A phenylalanine on a helix of the target, a bacterial DUF2442 domain-containing protein, is the landmark of this binding site: two loops of a nanobody meet at its ring. Around it lie other hydrophobic side chains and several acidic ones. Every structure and binding effect described here is a computational prediction, and none has been measured.

Target sequence: MLHIKSAEYVVDYKIWVAFDDGTSGEVDLDGVLSGPVFEPLKDIAVFRKVSVDPELETVVWPNGADLAPEFLKGLHNEQMQQVPKMHG

Starting nanobody: QVQLVESGGGLVQAGGSLRLSCAASGFLFEYLVVGWYRQAPGKQRELVAAINFRDITDYADFVEGRFTISRGNAKNTVYLQMNSLSVEDTAVYYCATTISFHLRGDYQLWGQGTQVTVSS

Modelled complex:
Amino acid sequence: MLHIKSAEYVVDYKIWVAFDDGTSGEVDLDGVLSGPVFEPLKDIAVFRKVSVDPELETVVWPNGADLAPEFLKGLHNEQMQQVPKMHG
Amino acid sequence: QVQLVESGGGLVQAGGSLRLSCAASGFLFEYLVVGWYRQAPGKQRELVAAINFRDITDYADFVEGRFTISRGNAKNTVYLQMNSLSVEDTAVYYCATTISFHLRGDYQLWGQGTQVTVSS
Repeated sequence: MLHIKSAEYVVDYKIWVAFDDGTSGEVDLDGVLSGPVFEPLKDIAVFRKVSVDPELETVVWPNGADLAPEFLKGLHNEQMQQVPKMHG
Repeated sequence: QVQLVESGGGLVQAGGSLRLSCAASGFLFEYLVVGWYRQAPGKQRELVAAINFRDITDYADFVEGRFTISRGNAKNTVYLQMNSLSVEDTAVYYCATTISFHLRGDYQLWGQGTQVTVSS
């Protein structure tokens, strides 16, 4: 099972995450923060308070929002594939 | 951005079966927790079944082994196989997703629903 070892606010809606499989990277959450639990995170003052819950071993915010580690890994991988291959 | 489309609803006699499909357009669906909810007239929307990205499932108690949630061979489809249907299963069934890991957490994206009607 994939877990998050650490997470830090970077800038805008970007966080840095380290996974327990030894990989790490930046994840841009712009555009994914919708619905009642995640919309409040659009306030940067709230968003930057990201942390890792020691029991859940994933990212959490003070309002109770959390993210699946596999979603973070998949989003990171997708975003790295969008770095300029100049497909369009 | 994920868009969800349910299909497979309809009229069925008690004891019969239906298979509901939830198809997604967009990327990352395979990494999401997917749930089926239902809402009968005058009742609150309630979870029926959920499946995560590792095929771990959770079912409401009322399912009683009659329904099975599964992912399709394509990465963009989730099914709800509904067997031994009774009149109490009549409802609009909704597919929903969450980016949380909790199977019973808050869901962000919802389909428009598909009607299931069970006649006695």

Residues are numbered sequentially along each chain, not by an antibody scheme. The landmark is target F71, touched by L28 and L32 of the binder's CDR1 and by I99 of its CDR3. I99 also meets target F38 and L67, while binder S100, F101 and H102 all hydrogen-bond to target D66. In CDR2, binder R54 forms a salt bridge with target E70.

Each trial edits the binder and is compared with the parent, the best design up to that point.

## Trial 1: Y31F and I99V

Together, Y31F and I99V are predicted to leave binding about the same. Without its hydroxyl, the ring at 31 still rests against target E70 and G74. Valine keeps the hydrophobic contacts of I99 and its main-chain hydrogen bond to target A68, and also touches target V32. Both edits appear tolerated, but the starting design remains the parent.

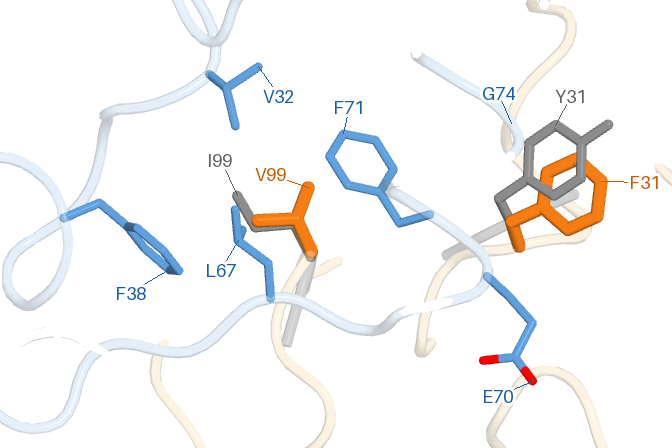
I99V and Y31F beside target V32, F38, L67, E70, F71 and G74, with old side chains gray, new ones orange and target residues blue. Each close-up shows one of several predicted models, with close polar atoms joined by dashes; the description keeps to bonds found in a majority of the models.

## Trial 2: R54F and I99D

The variant with R54F and I99D is predicted to bind far more weakly. Neither new side chain can be placed reliably, so only the old contacts offer clues. Phenylalanine cannot replace the salt bridge to target E70, and aspartate would bring a charge among target F38, L67 and F71. Either could be costly.

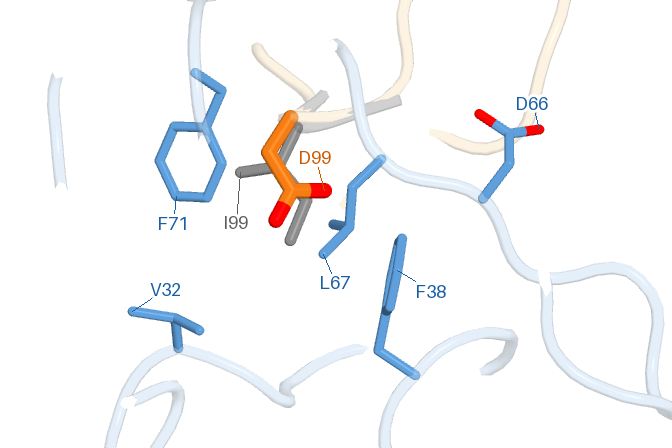
I99D, with the variant laid onto the parent's pose, near target V32, F38, D66, L67 and F71.

## Trial 3: D106L

D106L is predicted to weaken binding. In the parent, this CDR3 aspartate lies against target V37. Leucine might seem a natural partner for valine, but its modelled position is uncertain, and the contacts do not explain the loss.

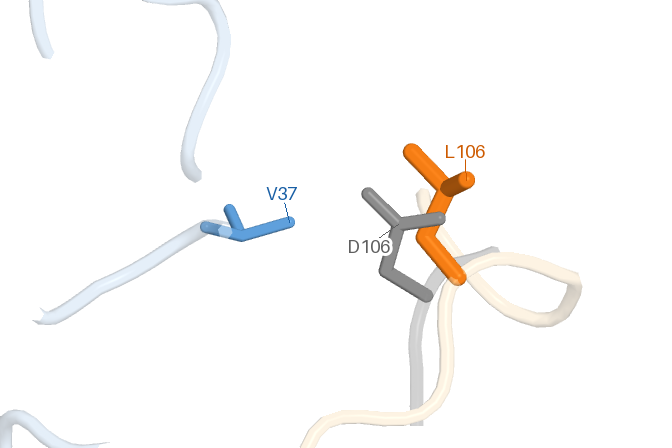
D106L next to target V37.

## Trial 4: R54K and S100D

Weaker binding is predicted for R54K with S100D. Lysine keeps the charge that pairs with target E70, though with less reach. Aspartate replaces a serine hydrogen-bonded to target D66 and could repel that acid. These are tentative readings, since the placement of both new residues is unresolved.

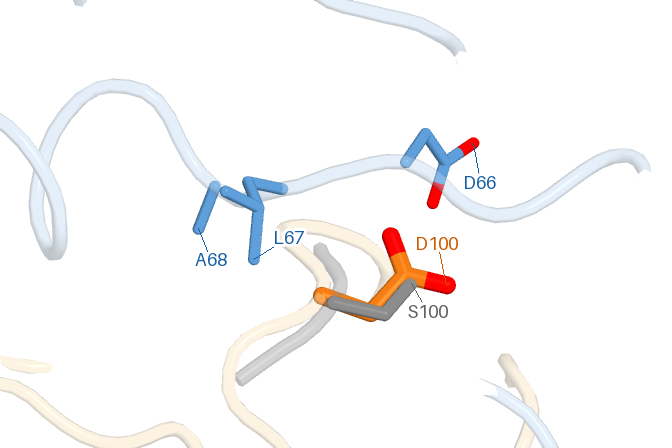
S100D near target D66, L67 and A68.

## Trial 5: F53A

F53A is predicted to strengthen binding greatly, and the variant becomes the parent. The CDR2 phenylalanine touches target A68 and E70, whereas alanine touches only E70. Its neighbor R54, however, gains a hydrogen bond to the backbone of target L2 and lies against E70, and binder F101 reaches target P69. The bulky ring may have kept nearby residues from settling onto the surface.

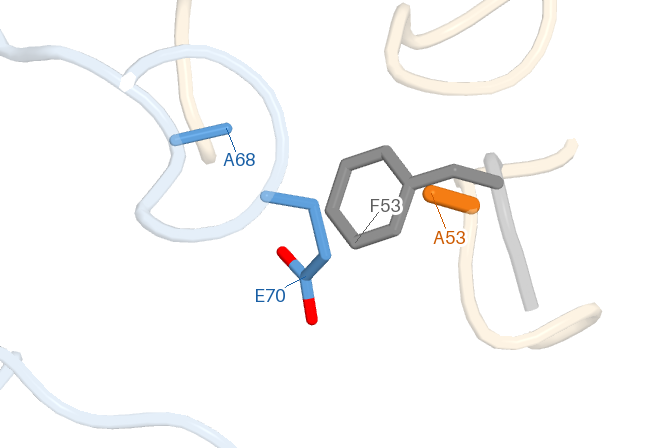
F53A beside target A68 and E70.

## Trial 6: S100N

With S100N, the nanobody is predicted to bind more weakly. Asparagine leans on target F38 and gives up serine's hydrogen bond to target D66. The main-chain bond between binder I99 and target A68 also disappears. New contacts from binder F101 and Q108 apparently fail to compensate, suggesting that the small serine helps seat CDR3.

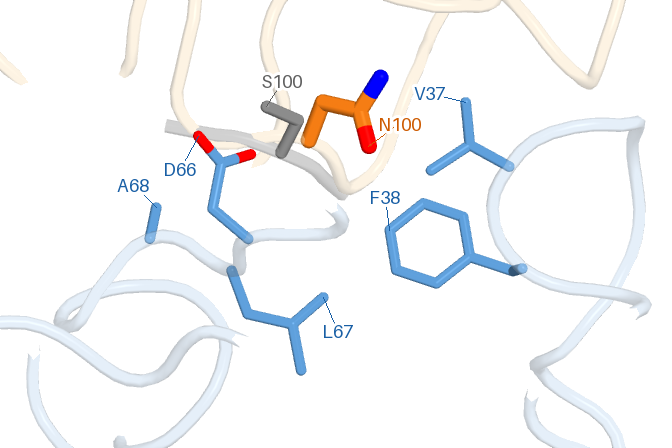
S100N among target V37, F38, D66, L67 and A68.

## Trial 7: A53K and R54L

Combining A53K with R54L is predicted to weaken binding sharply. Lysine touches target E70 but does not take over the salt bridge. Leucine only grazes target M1 and E70 and lacks arginine's hydrogen bond to target L2, while binder F101 loses target P69. A positive charge moved one position along seems a poor substitute, although the two edits cannot be separated.

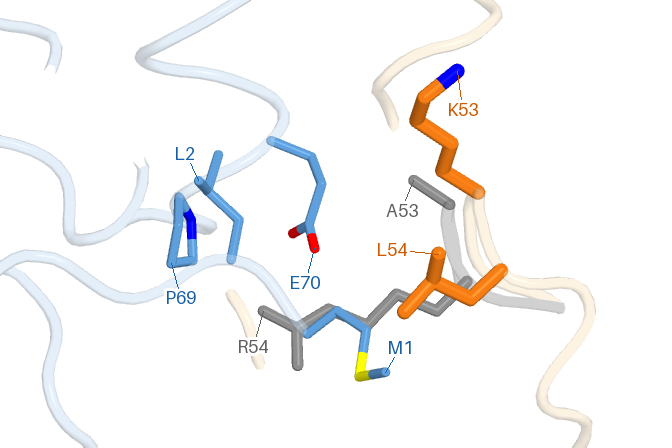
A53K and R54L with target M1, L2, P69 and E70.

## Trial 8: F101A

The F101A variant is predicted to bind more tightly and is carried forward. Alanine retains the contact with target A68 and the hydrogen bond to target D66, which uses the binder's backbone and needs no particular side chain. Contact with target P69 goes, as does the bond from binder R54 to target L2. The ring appears dispensable, but these losses do not explain the gain.

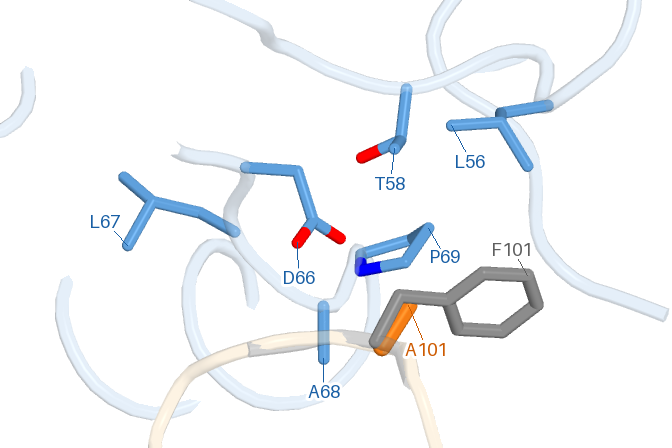
F101A near target L56, T58, D66, L67, A68 and P69.

## Trial 9: I99L and S100T

I99L and S100T together are predicted to weaken binding greatly. Leucine preserves isoleucine's contacts and adds target V32. Threonine sits against target F38 and D66 but no longer hydrogen-bonds to the acid. That loss echoes S100N and makes position 100 the likelier cause, though leucine may contribute.

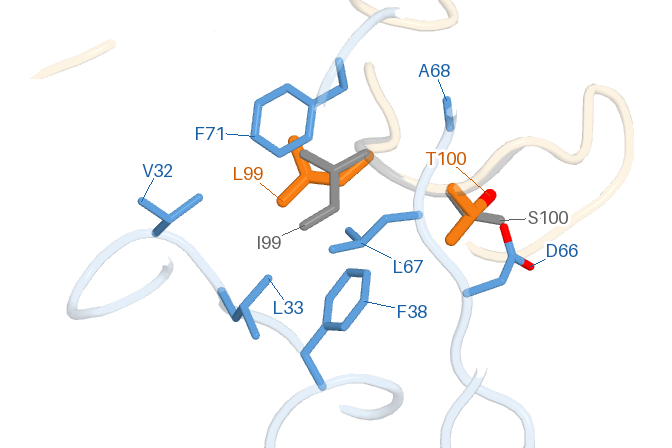
I99L and S100T among target V32, F38, D66, L67, A68 and F71.

## Trial 10: I99P

I99P makes little difference to predicted binding, so the parent stays. Proline's ring meets the same target F38, L67 and F71. The main-chain bond to target A68 survives, presumably through the carbonyl, since proline has no amide hydrogen to donate. Elsewhere, binder Y31 trades target E70 for F71, and binder Q108 picks up target G35.

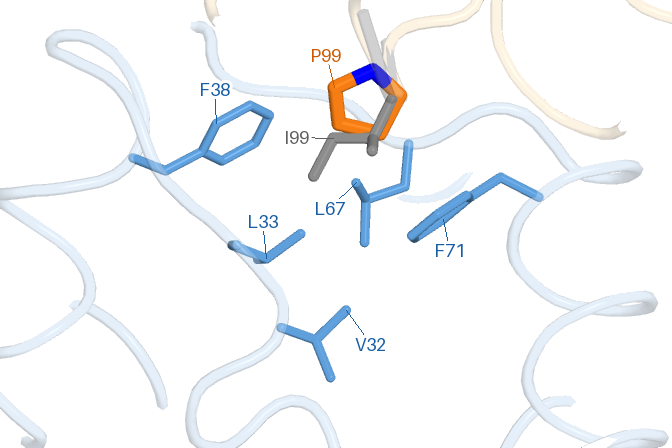
I99P with target V32, L33, F38, L67 and F71.

## Trial 11: A101K and D106E

The pair A101K and D106E is predicted to strengthen binding, and both edits enter the parent. Lysine keeps alanine's contacts, touches target T58 and hydrogen-bonds to the backbone of target L56. Where aspartate only brushes target V37, the longer glutamate lies along P36 and V37 and bonds to the V37 backbone. Binder Y31 loses target E70. Long polar side chains that reach the target's main chain plausibly explain the gain, but neither edit can be credited alone.

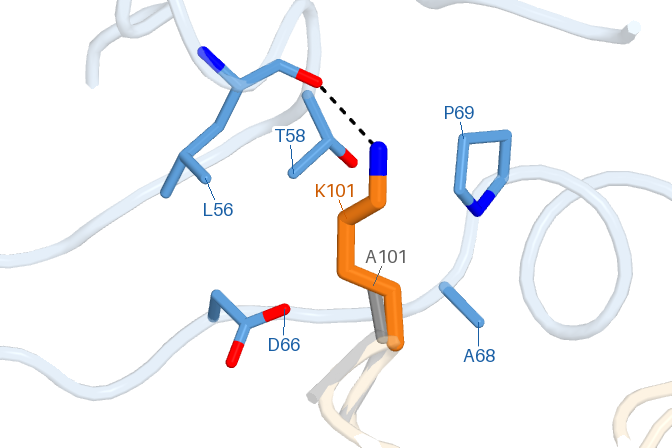
A101K beside target L56, T58, D66, A68 and P69.

## Trial 12: E106M

Far weaker binding is predicted for E106M. Methionine makes no lasting contact in place of glutamate's hold on target P36 and V37, and the whole nanobody shifts. Its CDR1 loses contacts with target G74, L75 and E78, while binder V2 meets target G31 and V32. Taken with D106L, this suggests that a hydrophobic side chain cannot replace the carboxylate here.

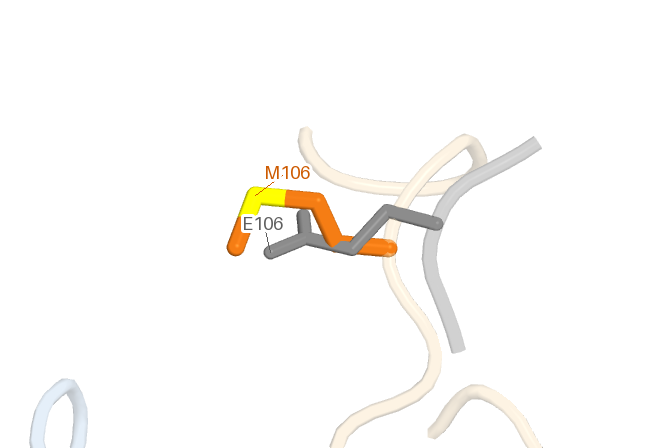
E106M, with the old binder laid onto the new pose and no target residue close enough to draw.

## Trial 13: K101A and Q108N

The nanobody carrying K101A and Q108N is predicted to bind more weakly. Alanine gives up lysine's contacts with target L56 and T58, and binder E106 no longer rests against target V37. Asparagine keeps glutamine's contact with target F38 and adds a hydrogen bond to the backbone of target S34. The result fits a useful role for K101 without isolating it.

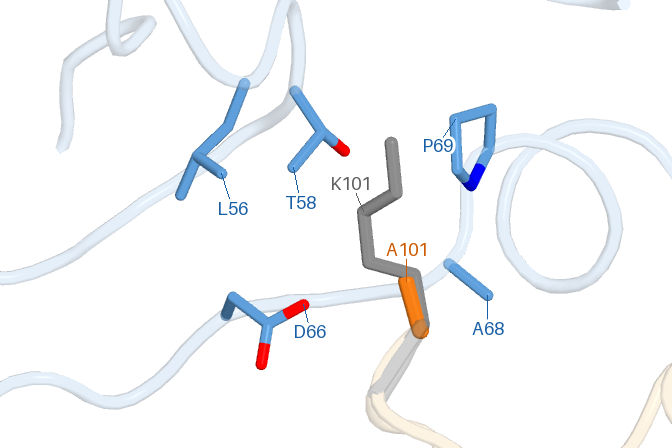
K101A near target L56, T58, D66, A68 and P69.

## Trial 14: L32Y and I99V

L32Y with I99V is predicted to weaken binding severely. Both positions keep their partners, including target F71, but CDR1 rearranges: binder F27 loses target E78, and binder L28 moves from target L75 to E78. Because valine is tolerated in trial 1, suspicion falls on tyrosine, which may be too large for the space beside F71.

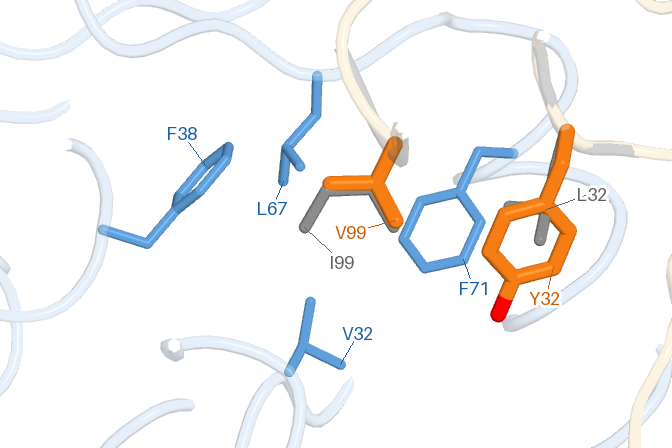
I99V and L32Y with target V32, F38, L67 and F71.

## Trial 15: Y31E and K101D

Y31E and K101D are together predicted to weaken binding. Glutamate leaves tyrosine's contact with target G74 and lies against target E70. Aspartate loses lysine's reach to target L56 and T58 and also comes close to E70, while binder H102 loses L56. Charge repulsion is a reasonable inference for either edit.

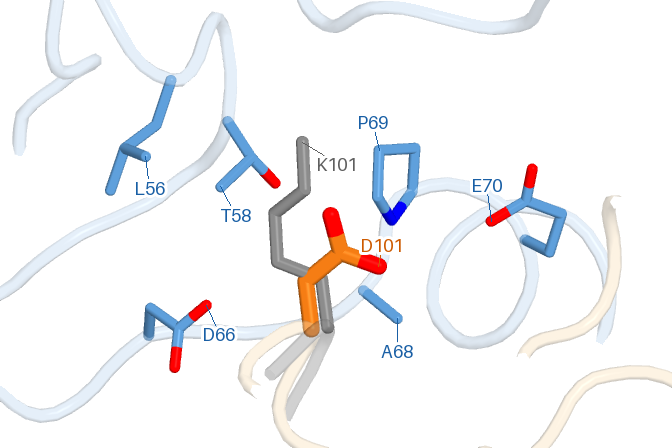
K101D among target L56, T58, D66, A68, P69 and E70.

## Trial 16: R54F and Q108H

With R54F and Q108H, the design is predicted to bind far more weakly. Phenylalanine touches target M1 and L2 as well as arginine's partner E70, but offers that acid no opposite charge. Histidine stays on target F38, while binder E106 loses its hydrogen bond to target V37. The polar losses may outweigh the added surface contact.

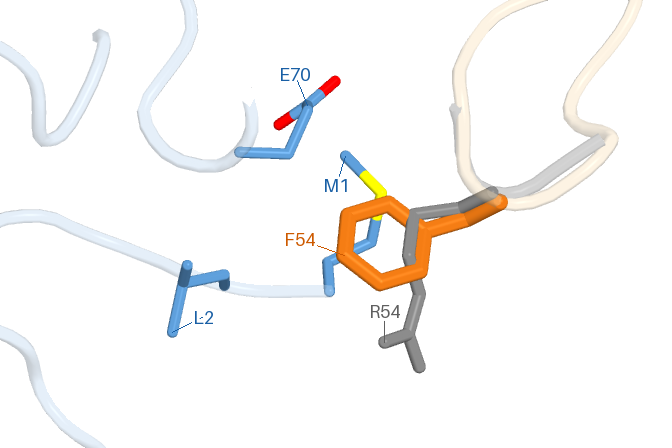
R54F beside target M1, L2 and E70.

## Trial 17: I99M

Predicted binding is essentially unchanged by I99M, and the edit is not kept. Flexible methionine covers target F38, L67 and F71, extends to V32 and preserves the main-chain bond to A68. As in trial 1, touching target V32 brings no evident benefit.

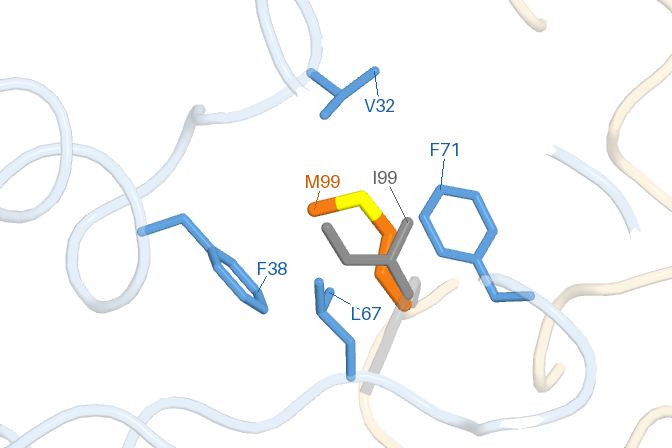
I99M among target V32, F38, L67 and F71.

## Trial 18: F27W and A53G

The combination of F27W and A53G is predicted to weaken binding. Tryptophan keeps the contact with target E78 and adds L75, whereas glycine nearly loses alanine's contact with target E70. Glycine may loosen CDR2, or the larger ring may fit less comfortably; this trial cannot distinguish the two.

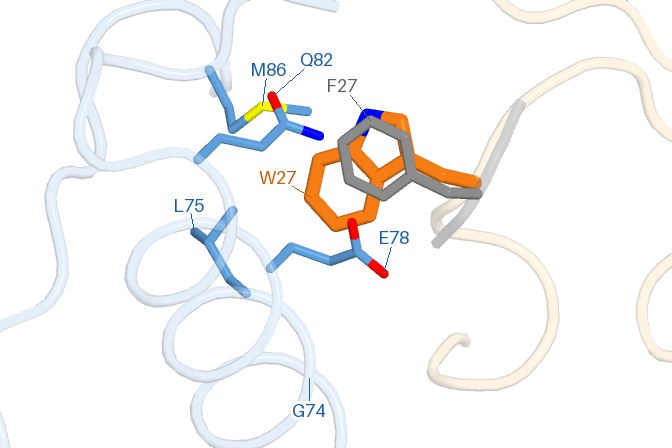
F27W near target G74, L75, E78, Q82 and M86.

## Trial 19: I99Y

The I99Y variant is predicted to bind more weakly. Tyrosine keeps isoleucine's contacts and adds target V32, just as methionine does, so the contacts alone do not explain the outcome. Its rigid ring or polar hydroxyl may suit this hydrophobic patch poorly.

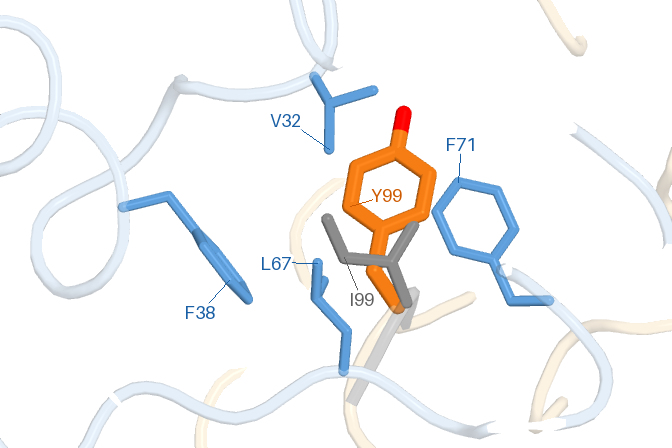
I99Y with target V32, F38, L67 and F71.

## The resulting design

The best design overall is the parent from trial 11. It differs from the start by F53A, F101K (by way of alanine) and D106E. It is predicted to bind far more tightly than the start, and its interface is modelled with confidence.

Final nanobody: QVQLVESGGGLVQAGGSLRLSCAASGFLFEYLVVGWYRQAPGKQRELVAAINARDITDYADFVEGRFTISRGNAKNTVYLQMNSLSVEDTAVYYCATTISKHLRGEYQLWGQGTQVTVSS

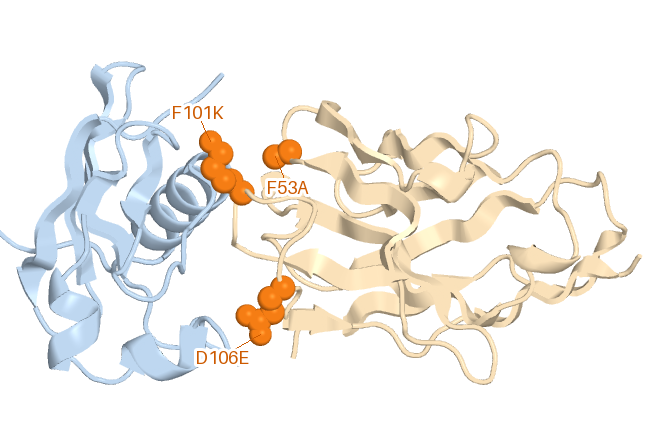
The whole final complex, with the target pale blue, the binder pale orange and the side chains that differ from the start as orange spheres.

## What this target wants from a binder

The predictions favor a moderately sized hydrophobic center. Binder position 99 covers target F38, L67 and F71 and bonds through its backbone to target A68. Isoleucine, methionine, proline and probably valine serve about equally, while tyrosine fares worse. In CDR1, binder F27, L28, Y31 and L32 line the target's helical surface from F71 to E78, and enlarging L32 looks risky.

Around that center, the predictions favor specific polar side chains. Binder S100 and H102 hydrogen-bond to target D66, R54 faces target E70, and K101 and E106 reach the backbone of target L56 and V37, respectively. Every variant that replaces R54 or S100 is predicted to bind more weakly, although R54 is never edited alone. Binder Q108, against target F38, also fares worse when replaced, again only in paired edits.

Alanine is preferred to phenylalanine at binder positions 53 and 101, so more contact is not automatically better. The predictions argue against that ring at either place, against hydrophobic residues at 106 and, more tentatively, against new acidic residues in the hydrophobic center or near target D66 and E70.